User: My target is a thioredoxin from the Bacteroidota/Chlorobiota group, and my binder is a nanobody. What site does it cover?

Target: MKNFRDLKNSNTPLLVDFWADWCQPCKMMQPILKEVKHHFGDKVNIIKVNVDKNQVAAGRYMIQNIPTIMIFKNGNTVFKQAGVMQSASLINELNKHIL

Starting nanobody: QVQLVESGGGLVQAGGSLRLSCAASGIISSILYMGWYRQAPGKERELVAGITISSGKTYYADSVKGRFTISRDNAKNTVYLQMNSLKPEDTAVYYCAAAAGYYTLRWYWGQGTQVTVSS

Backbone model:
Amino acid sequence: MKNFRDLKNSNTPLLVDFWADWCQPCKMMQPILKEVKHHFGDKVNIIKVNVDKNQVAAGRYMIQNIPTIMIFKNGNTVFKQAGVMQSASLINELNKHIL
Amino acid sequence: QVQLVESGGGLVQAGGSLRLSCAASGIISSILYMGWYRQAPGKERELVAGITISSGKTYYADSVKGRFTISRDNAKNTVYLQMNSLKPEDTAVYYCAAAAGYYTLRWYWGQGTQVTVSS
């Protein structure tokens, strides 16, 4: 798996879904992210970060709610929102950062 | 909206045992998960153990499996961490945490309790 730092610093937008095994609303994100990945293909990278297995990332990005969606491009945070997001909203947000 | 109070920390010799307690109060009906996290000086916080409130499913860090047991007293809204076979590397501040909500889960944290394991 490519390391998070490399993906975060890429010119290709990186969508990160912060989640945990015990988080029932987090499970709603799985099919949504599958649709988003299908829509964009290689134009977007998508990863899931389990907060219990990566407390460093959860602390660094001040994850106070799950699920939380973040988008990075060129090492910068360009979007952060807590809660389940629908695929149309995510696609709209990611389109702002393609190119 | 949720308050968490830890107790039971202290100083113990290696090989010994401690039992931590975490009492939840306030608006507790939406708590889905409670867990224990620890932070040693100069280190990042890490998961120790967690439990889902409805199903009782438990989660453990590999470093504590077989030595620590998380349990819950539903009547008292209290979660326990039984820590056996303690090692010096278990020395840390132990924080109780709760995740509450329905569509978005928010974290609530206790103030922490110190566990010190001497050799």
């Amino acid at each position: 798996m490519k390391n998070f730092r490399d993906l975060k610093n890429s010119n290709t937008p990186l969508l990160v879904d912060f989640w945990a095994d015990w988080c029932q609303p987090c499970k709603m994100m799985q099919p949504i992210l599958k649709e988003v990945k299908h829509h964009f293909g290689d134009k977007v990278n998508i990863i899931k970060v389990n907060v219990d297995k990566n407390q460093v990332a959860a602390g660094r990005y001040m994850i106070q709610n799950i699920p939380t969606i973040m988008i990075f491009k060129n090492g910068n945070t360009v979007f952060k929102q807590a809660g389940v997001m629908q695929s149309a909203s995510l696609i709209n947000e990611l389109n702002k950062h393609i190119l | 909206q949720v308050q968490l109070v830890e107790s039971g920390g202290g100083l113990v010799q290696a090989g010994g045992s401690l039992r931590l307690s975490c009492a939840a109060s306030g608006i507790i009906s939406s708590i889905l998960y409670m867990g224990w996290y620890r932070q040693a000086p100069g280190k990042e916080r890490e998961l120790v153990a967690g439990i889902t409130i409805s199903s009782g499913k438990t989660y453990y860090a590999d470093s504590v499996k077989g030595r620590f047991t998380i349990s819950r007293d539903n009547a008292k809204n209290t979660v326990y961490l039984q820590m056996n076979s303690l090692k010096p590397e278990d020395t840390a501040v132990y924080y109780c945490a709760a995740a509450a909500g329905y569509y978005t889960l928010r974290w609530y944290w206790g103030q922490g309790t110190q566990v010190t394991v001497s050799s």

Model: The site includes the target's loop around W22, helical P25 and M28, and the stretches V51 to V56, Q64 to P67 and A82 to V84. Numbering is sequential along each chain, without an antibody scheme.

The binder's Y33, T52, Y59, A99, L105 and W107 gather around target W22. CDR3 forms backbone hydrogen bonds with target Q64 and I66, while the framework meets target D52, Q55 and V56. All structures and binding effects here are computed, and confirming them would take experiments.

User: With that design as the reference, what does T to S at position 104 of the binder do?

Model: The modelled interaction gets stronger, and this becomes the reference. In CDR3, threonine rests against target N65 and G83, whereas serine hydrogen-bonds to N65. The binder's Y103 also gains contact with target M28 and a backbone hydrogen bond to V84. Removing the methyl branch may let the loop settle more closely.

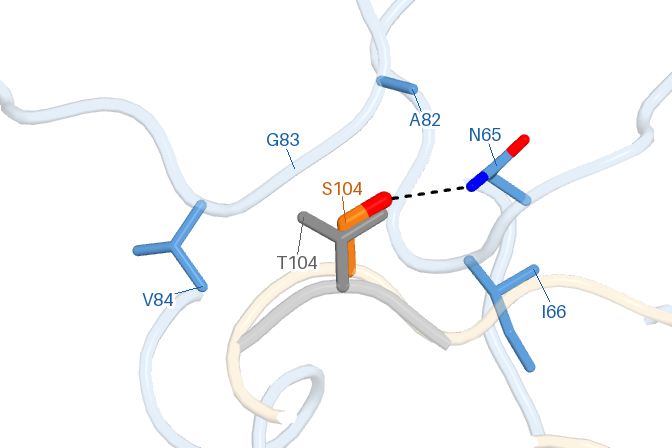
T to S at position 104, with the old side chain gray, the new one orange and target residues, including N65 and G83, blue. Throughout, dashed lines are the polar contacts of just the one model drawn; the discussion ignores those that don't recur across predictions.

User: What about R to Y at position 106?

Model: It scores below the reference, so arginine stays. Both side chains lie against target N65, leaving the difference unexplained by contacts.

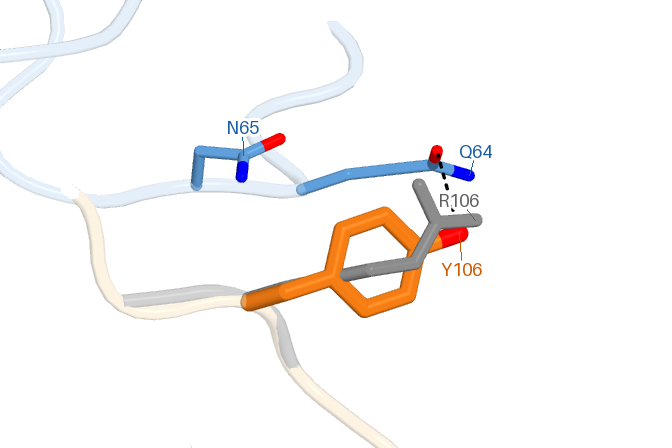
R to Y at position 106, beside target Q64 and N65.

User: And L to M at position 105?

Model: This is predicted to impair binding, and leucine is kept. Both touch target W22, C23 and P25 and form a backbone hydrogen bond with I66. Leucine's branched shape may suit this nonpolar patch better than the more flexible methionine.

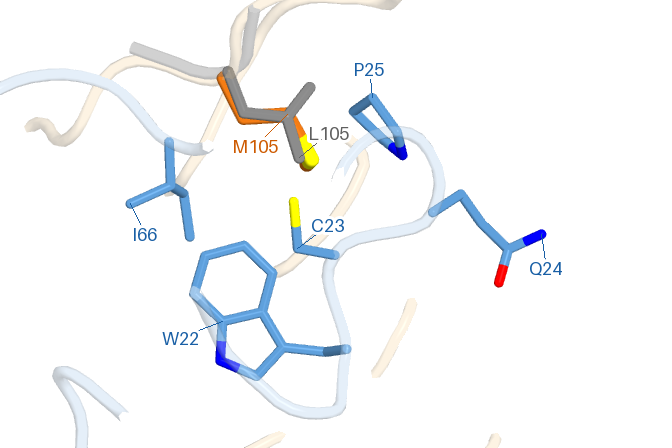
L to M at position 105, near target W22, C23 and P25.

User: Suppose a step combines Y to L at position 59, Y to F at 103, S to G at 104 and R to I at 106?

Model: It scores far below the reference and is dropped. The original residues reach target D21, W22, M28, N65 and V84, but the variant cannot be placed reliably, and no single substitution can be blamed.

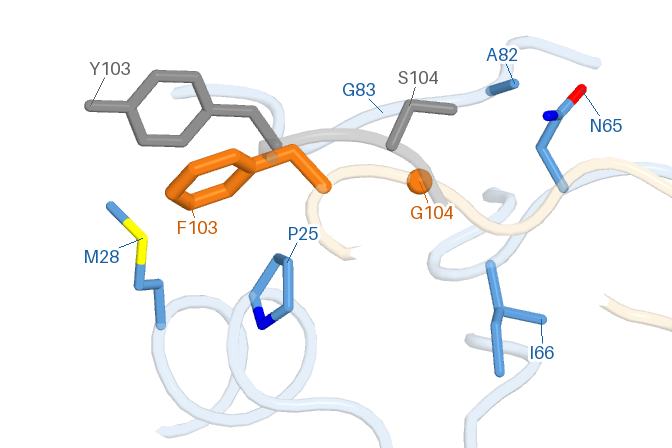
Y to F at position 103 and S to G at 104, near target M28 and N65.

User: How does L to D at position 105 fare?

Model: It is predicted to be strongly deleterious, so leucine stays. No dependable bound arrangement emerges. Putting a charge against target W22, C23 and P25 probably costs aspartate its surrounding water without offering a compensating partner.

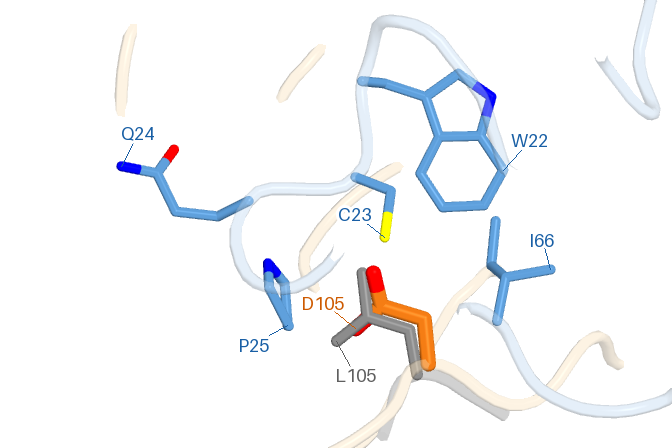
L to D at position 105, near target W22, C23 and P25.

User: What about T to S at position 52?

Model: The substitution is predicted to be neutral, and the reference is unchanged. This CDR2 threonine touches target W22, while serine makes no consistent contact, suggesting that this packing contributes little.

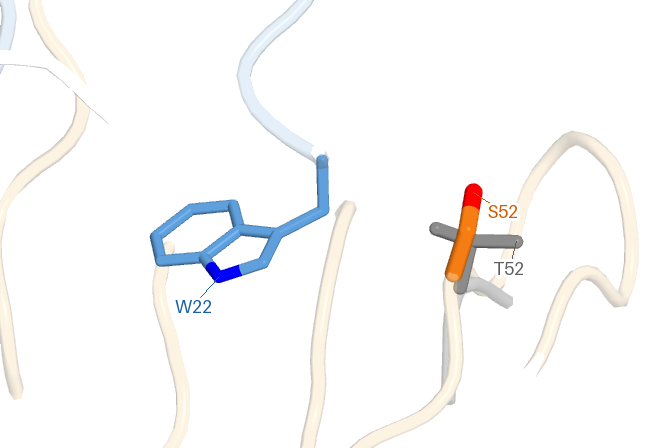
T to S at position 52, beside target W22.

User: And Y to R at position 33, Y to S at 102, Y to P at 103 and L to N at 105?

Model: The modelled interaction gets much weaker, so none is kept. The variant's placement is uncertain. Polar residues replace two that pack against target W22, and proline might disturb the backbone pairing with target V84, but their effects cannot be separated.

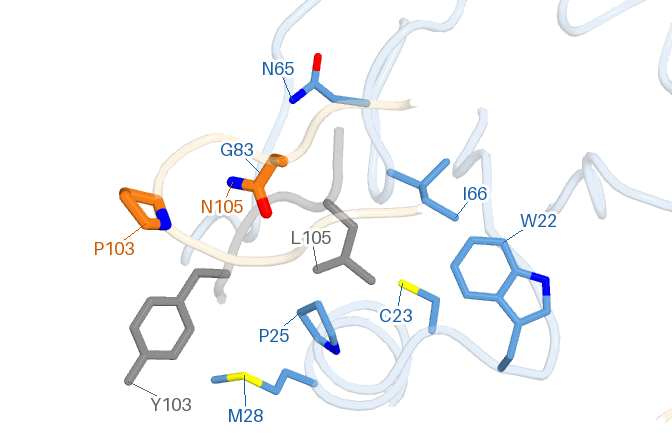
L to N at position 105 and Y to P at 103, overlaid on the reference pose near target W22 and M28.

User: What does W to F at position 107 do?

Model: This variant is predicted to bind much more tightly and becomes the reference. Tryptophan lies against target W22 and Q64. Phenylalanine lies against W22 and I66, keeping the backbone hydrogen bond to Q64. The smaller ring plausibly fits better between those two hydrophobic side chains.

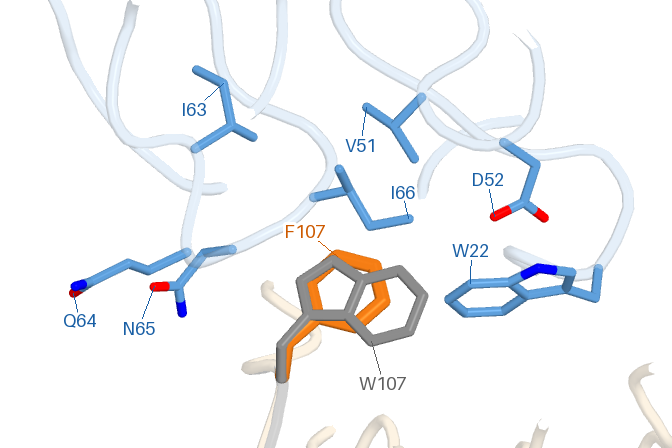
W to F at position 107, among target W22, V51, Q64 and I66.

User: How about Y to V at position 102, Y to F at 103, R to A at 106 and F to Y at 107?

Model: Together they score below the reference and are discarded. Positions 102, 103 and 107 keep their contacts, while A106 only grazes target Q64 and N65. Losing arginine's packing or adding a hydroxyl near target I66 could be responsible.

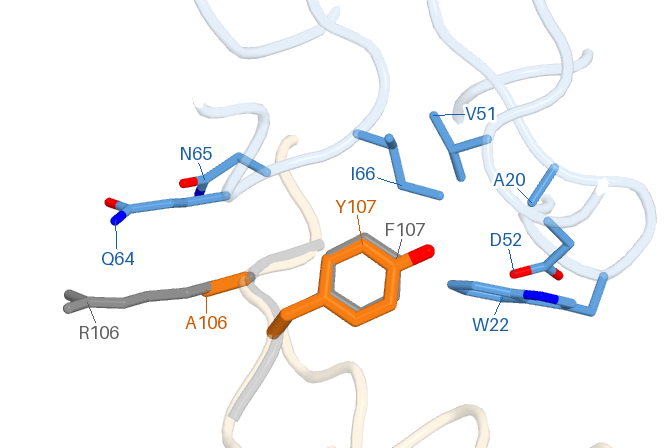
F to Y at position 107 and R to A at 106, near target W22, N65 and I66.

User: What follows from T to M at position 52, Y to F at 102, S to Q at 104 and L to D at 105?

Model: Predicted binding is far weaker, and the reference stands. The model finds no convincing placement. Aspartate at 105 is already strongly unfavorable alone, making it a likely contributor, though the others may matter too.

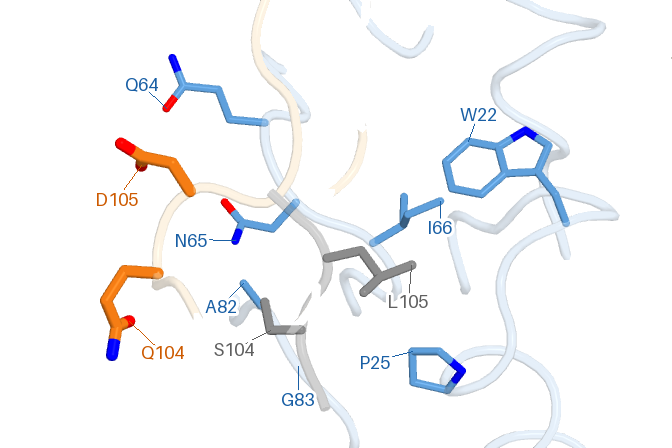
L to D at position 105 and S to Q at 104, overlaid on the reference pose near target P25 and N65.

User: And A to G at position 99, Y to S at 103, S to G at 104 and R to P at 106?

Model: This step is predicted to impair binding severely and is not carried forward. It replaces side chains that meet target W22, M28 and N65, and no reliable complex results. Two flexible glycines and a constrained proline may also reshape CDR3.

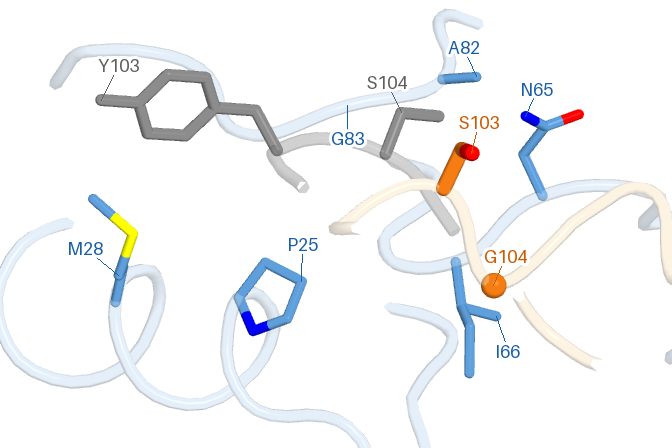
Y to S at position 103 and S to G at 104, overlaid on the reference pose near target M28 and N65.

User: What about Y to A at position 33, A to K at 99, L to S at 105 and F to L at 107?

Model: The variant scores far below the reference, which stays. All four original residues touch target W22, so changing them together probably dismantles its nonpolar surroundings. The new contacts are too uncertain to describe.

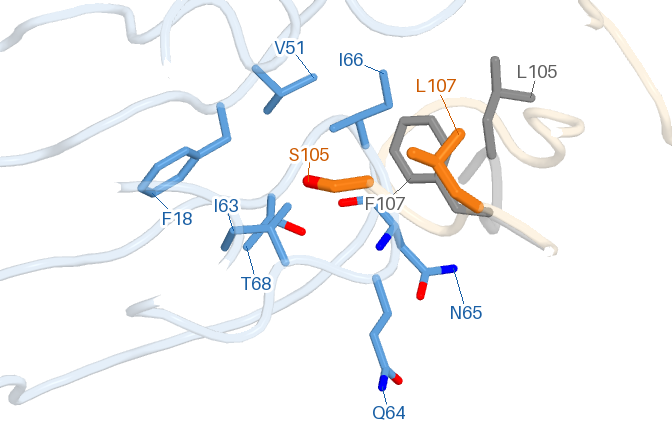
L to S at position 105 and F to L at 107, overlaid on the reference pose near target V51 and I66.

User: How do I to T at position 28, L to Y at 32, T to V at 52 and Y to G at 102 fare?

Model: They are predicted to improve binding, and all four enter the reference. In CDR1, L32 has no lasting contact, but Y32 rests on target W22 and hydrogen-bonds to the backbone of W22 and Q24, a dual role suited to a ring bearing a hydroxyl. Binder position 28 still makes no stable contact, V52 only brushes W22, and position 102 still skims target P25.

Elsewhere, binder R45 gains packing against target Q55 as Y37 loses it, Y103 gains it against target V84, and L105 loses it against target W22 and C23. Y32 is a plausible source of the gain, but no variant isolates it.

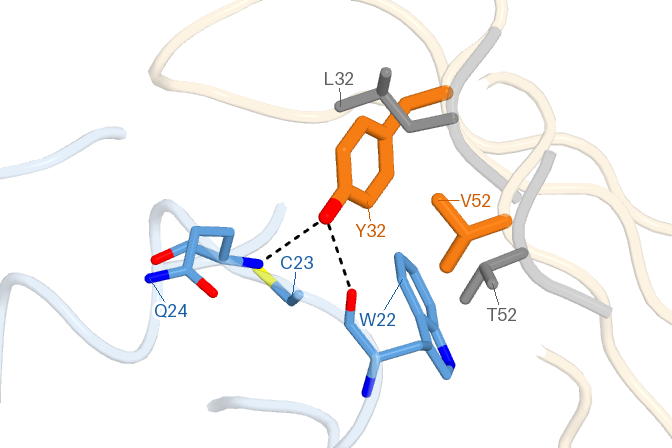
L to Y at position 32 and T to V at 52, near target W22, C23 and Q24.

User: What does R to N at position 106 do?

Model: The modelled interaction gets much weaker, so arginine remains. Asparagine trades packing against target N65 for a hydrogen bond, and binder F107 gains packing against target Q64. These changes do not explain so large a drop, but they show that a new hydrogen bond guarantees nothing.

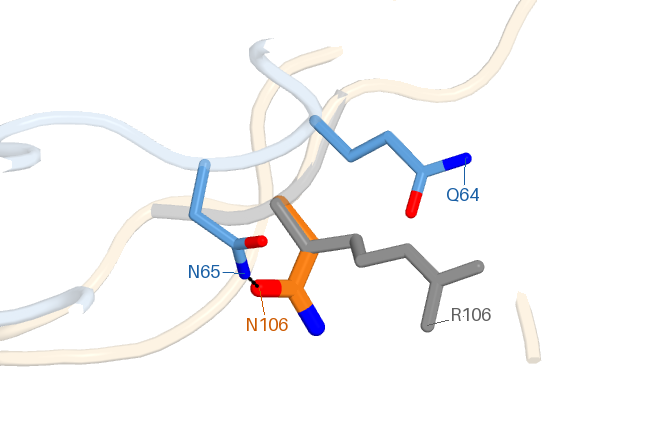
R to N at position 106, beside target Q64 and N65.

User: And G to S at position 102, S to N at 104, R to N at 106 and F to Y at 107?

Model: This combination is predicted to bind more weakly and is set aside. Both asparagines touch and hydrogen-bond to target N65, with N104 also reaching target A82 and G83. Y107 exchanges packing against target V51 for Q64, and S102 stays peripheral. The drop is smaller than with N106 alone, hinting at partial compensation.

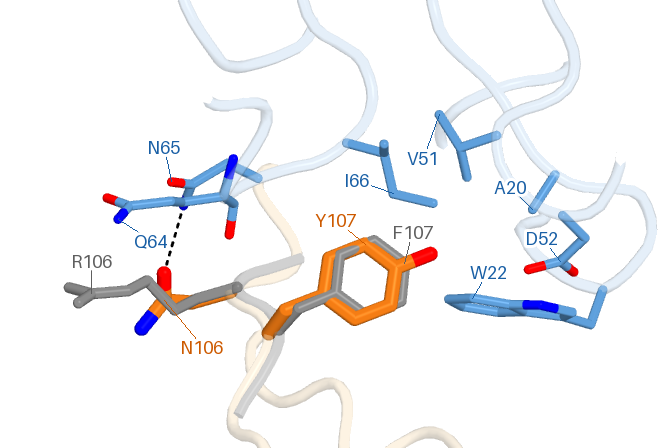
F to Y at position 107 and R to N at 106, near target W22, Q64 and N65.

User: What about Y to L at position 33, S to F at 104, L to F at 105 and R to E at 106?

Model: The set is predicted to be highly deleterious, leaving the reference in place. The old residues meet target W22, P25, N65 and I66, while the variant has no trustworthy placement. Crowding by two new rings or the charge reversal might contribute.

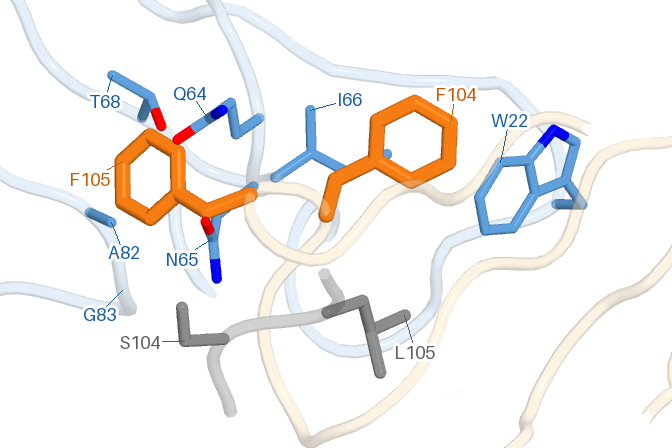
L to F at position 105 and S to F at 104, overlaid on the reference pose near target N65 and I66.

User: How does Y to M at position 103 compare?

Model: It scores level with the reference, so tyrosine stays. Methionine keeps the packing against target M28 and V84 and the backbone hydrogen bond to V84, and also reaches P25. An aromatic ring appears unnecessary here.

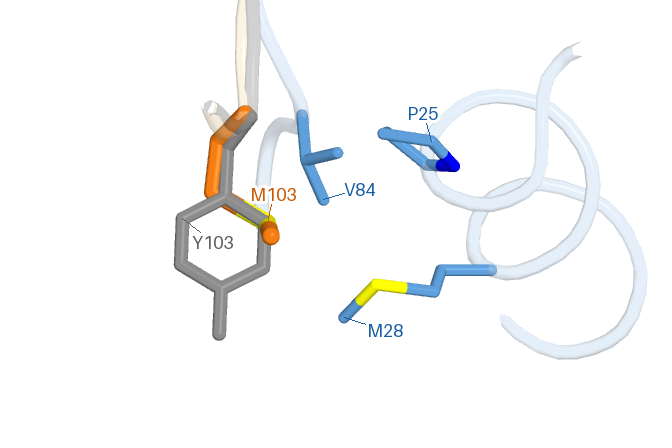
Y to M at position 103, near target P25, M28 and V84.

User: And Y to F at position 59?

Model: Predicted binding is essentially unchanged, and tyrosine is retained. Either ring lies against target D21 and W22, which suggests that the hydroxyl adds little.

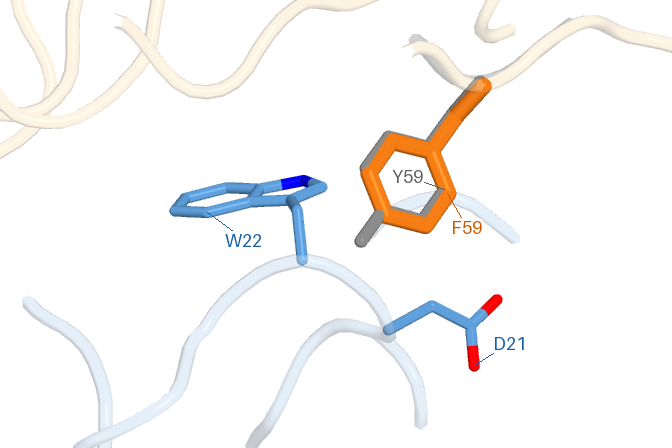
Y to F at position 59, beside target D21 and W22.

User: What does L to T at position 105 do?

Model: The variant is predicted to bind much more weakly, so leucine stays. Threonine keeps the backbone hydrogen bond with target I66, but its packing shifts from P25 to W22 and I66. Binder Y32 also loses its hydrogen bonds to target W22 and Q24, so the shorter, more polar side chain may unsettle the interface beyond its own position.

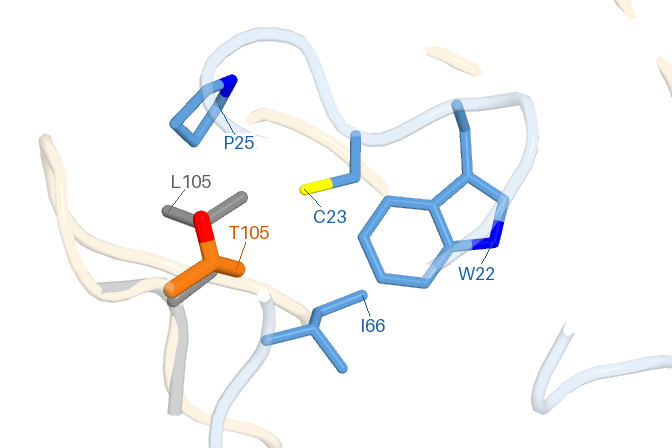
L to T at position 105, near target W22, P25 and I66.

User: Which design is best overall, and what does this target want?

Model: The best scores far above the start. It carries I to T at position 28, L to Y at 32, T to V at 52, Y to G at 102, T to S at 104 and W to F at 107.

Final nanobody: QVQLVESGGGLVQAGGSLRLSCAASGITSSIYYMGWYRQAPGKERELVAGIVISSGKTYYADSVKGRFTISRDNAKNTVYLQMNSLKPEDTAVYYCAAAAGGYSLRFYWGQGTQVTVSS

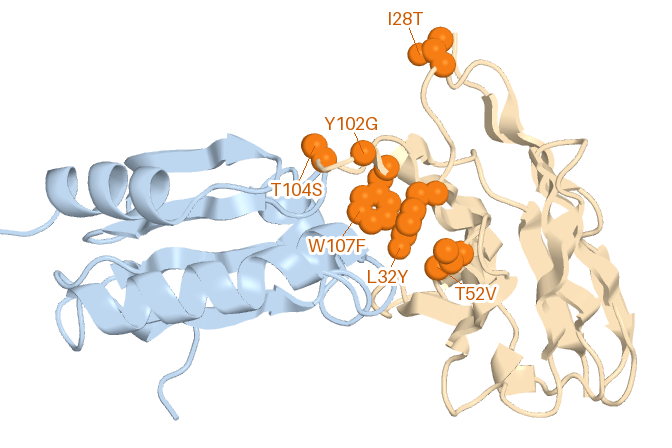
The whole final complex, with the target pale blue, the binder pale orange and side chains that differ from the start as orange spheres.

The predictions favor a binder that surrounds target W22 with aromatic and nonpolar residues, here Y32, Y33, Y59, A99 and F107, and pairs its CDR3 backbone with target Q64, I66 and V84. Framework Y37, E44, R45 and L47 cover target D52, Q55 and V56, though no step tests them.

The clearest preferences lie in CDR3: a small, polar serine at 104, a hydrophobic leucine at 105, a long arginine at 106 and phenylalanine rather than tryptophan at 107. Tyrosine at 32 looks useful, with support only from a combined step. There is room for serine at 52, phenylalanine at 59 or methionine at 103. The predictions argue against polar or charged residues at 105, tyrosine or asparagine at 106, and replacing several of the contacting CDR3 residues at once.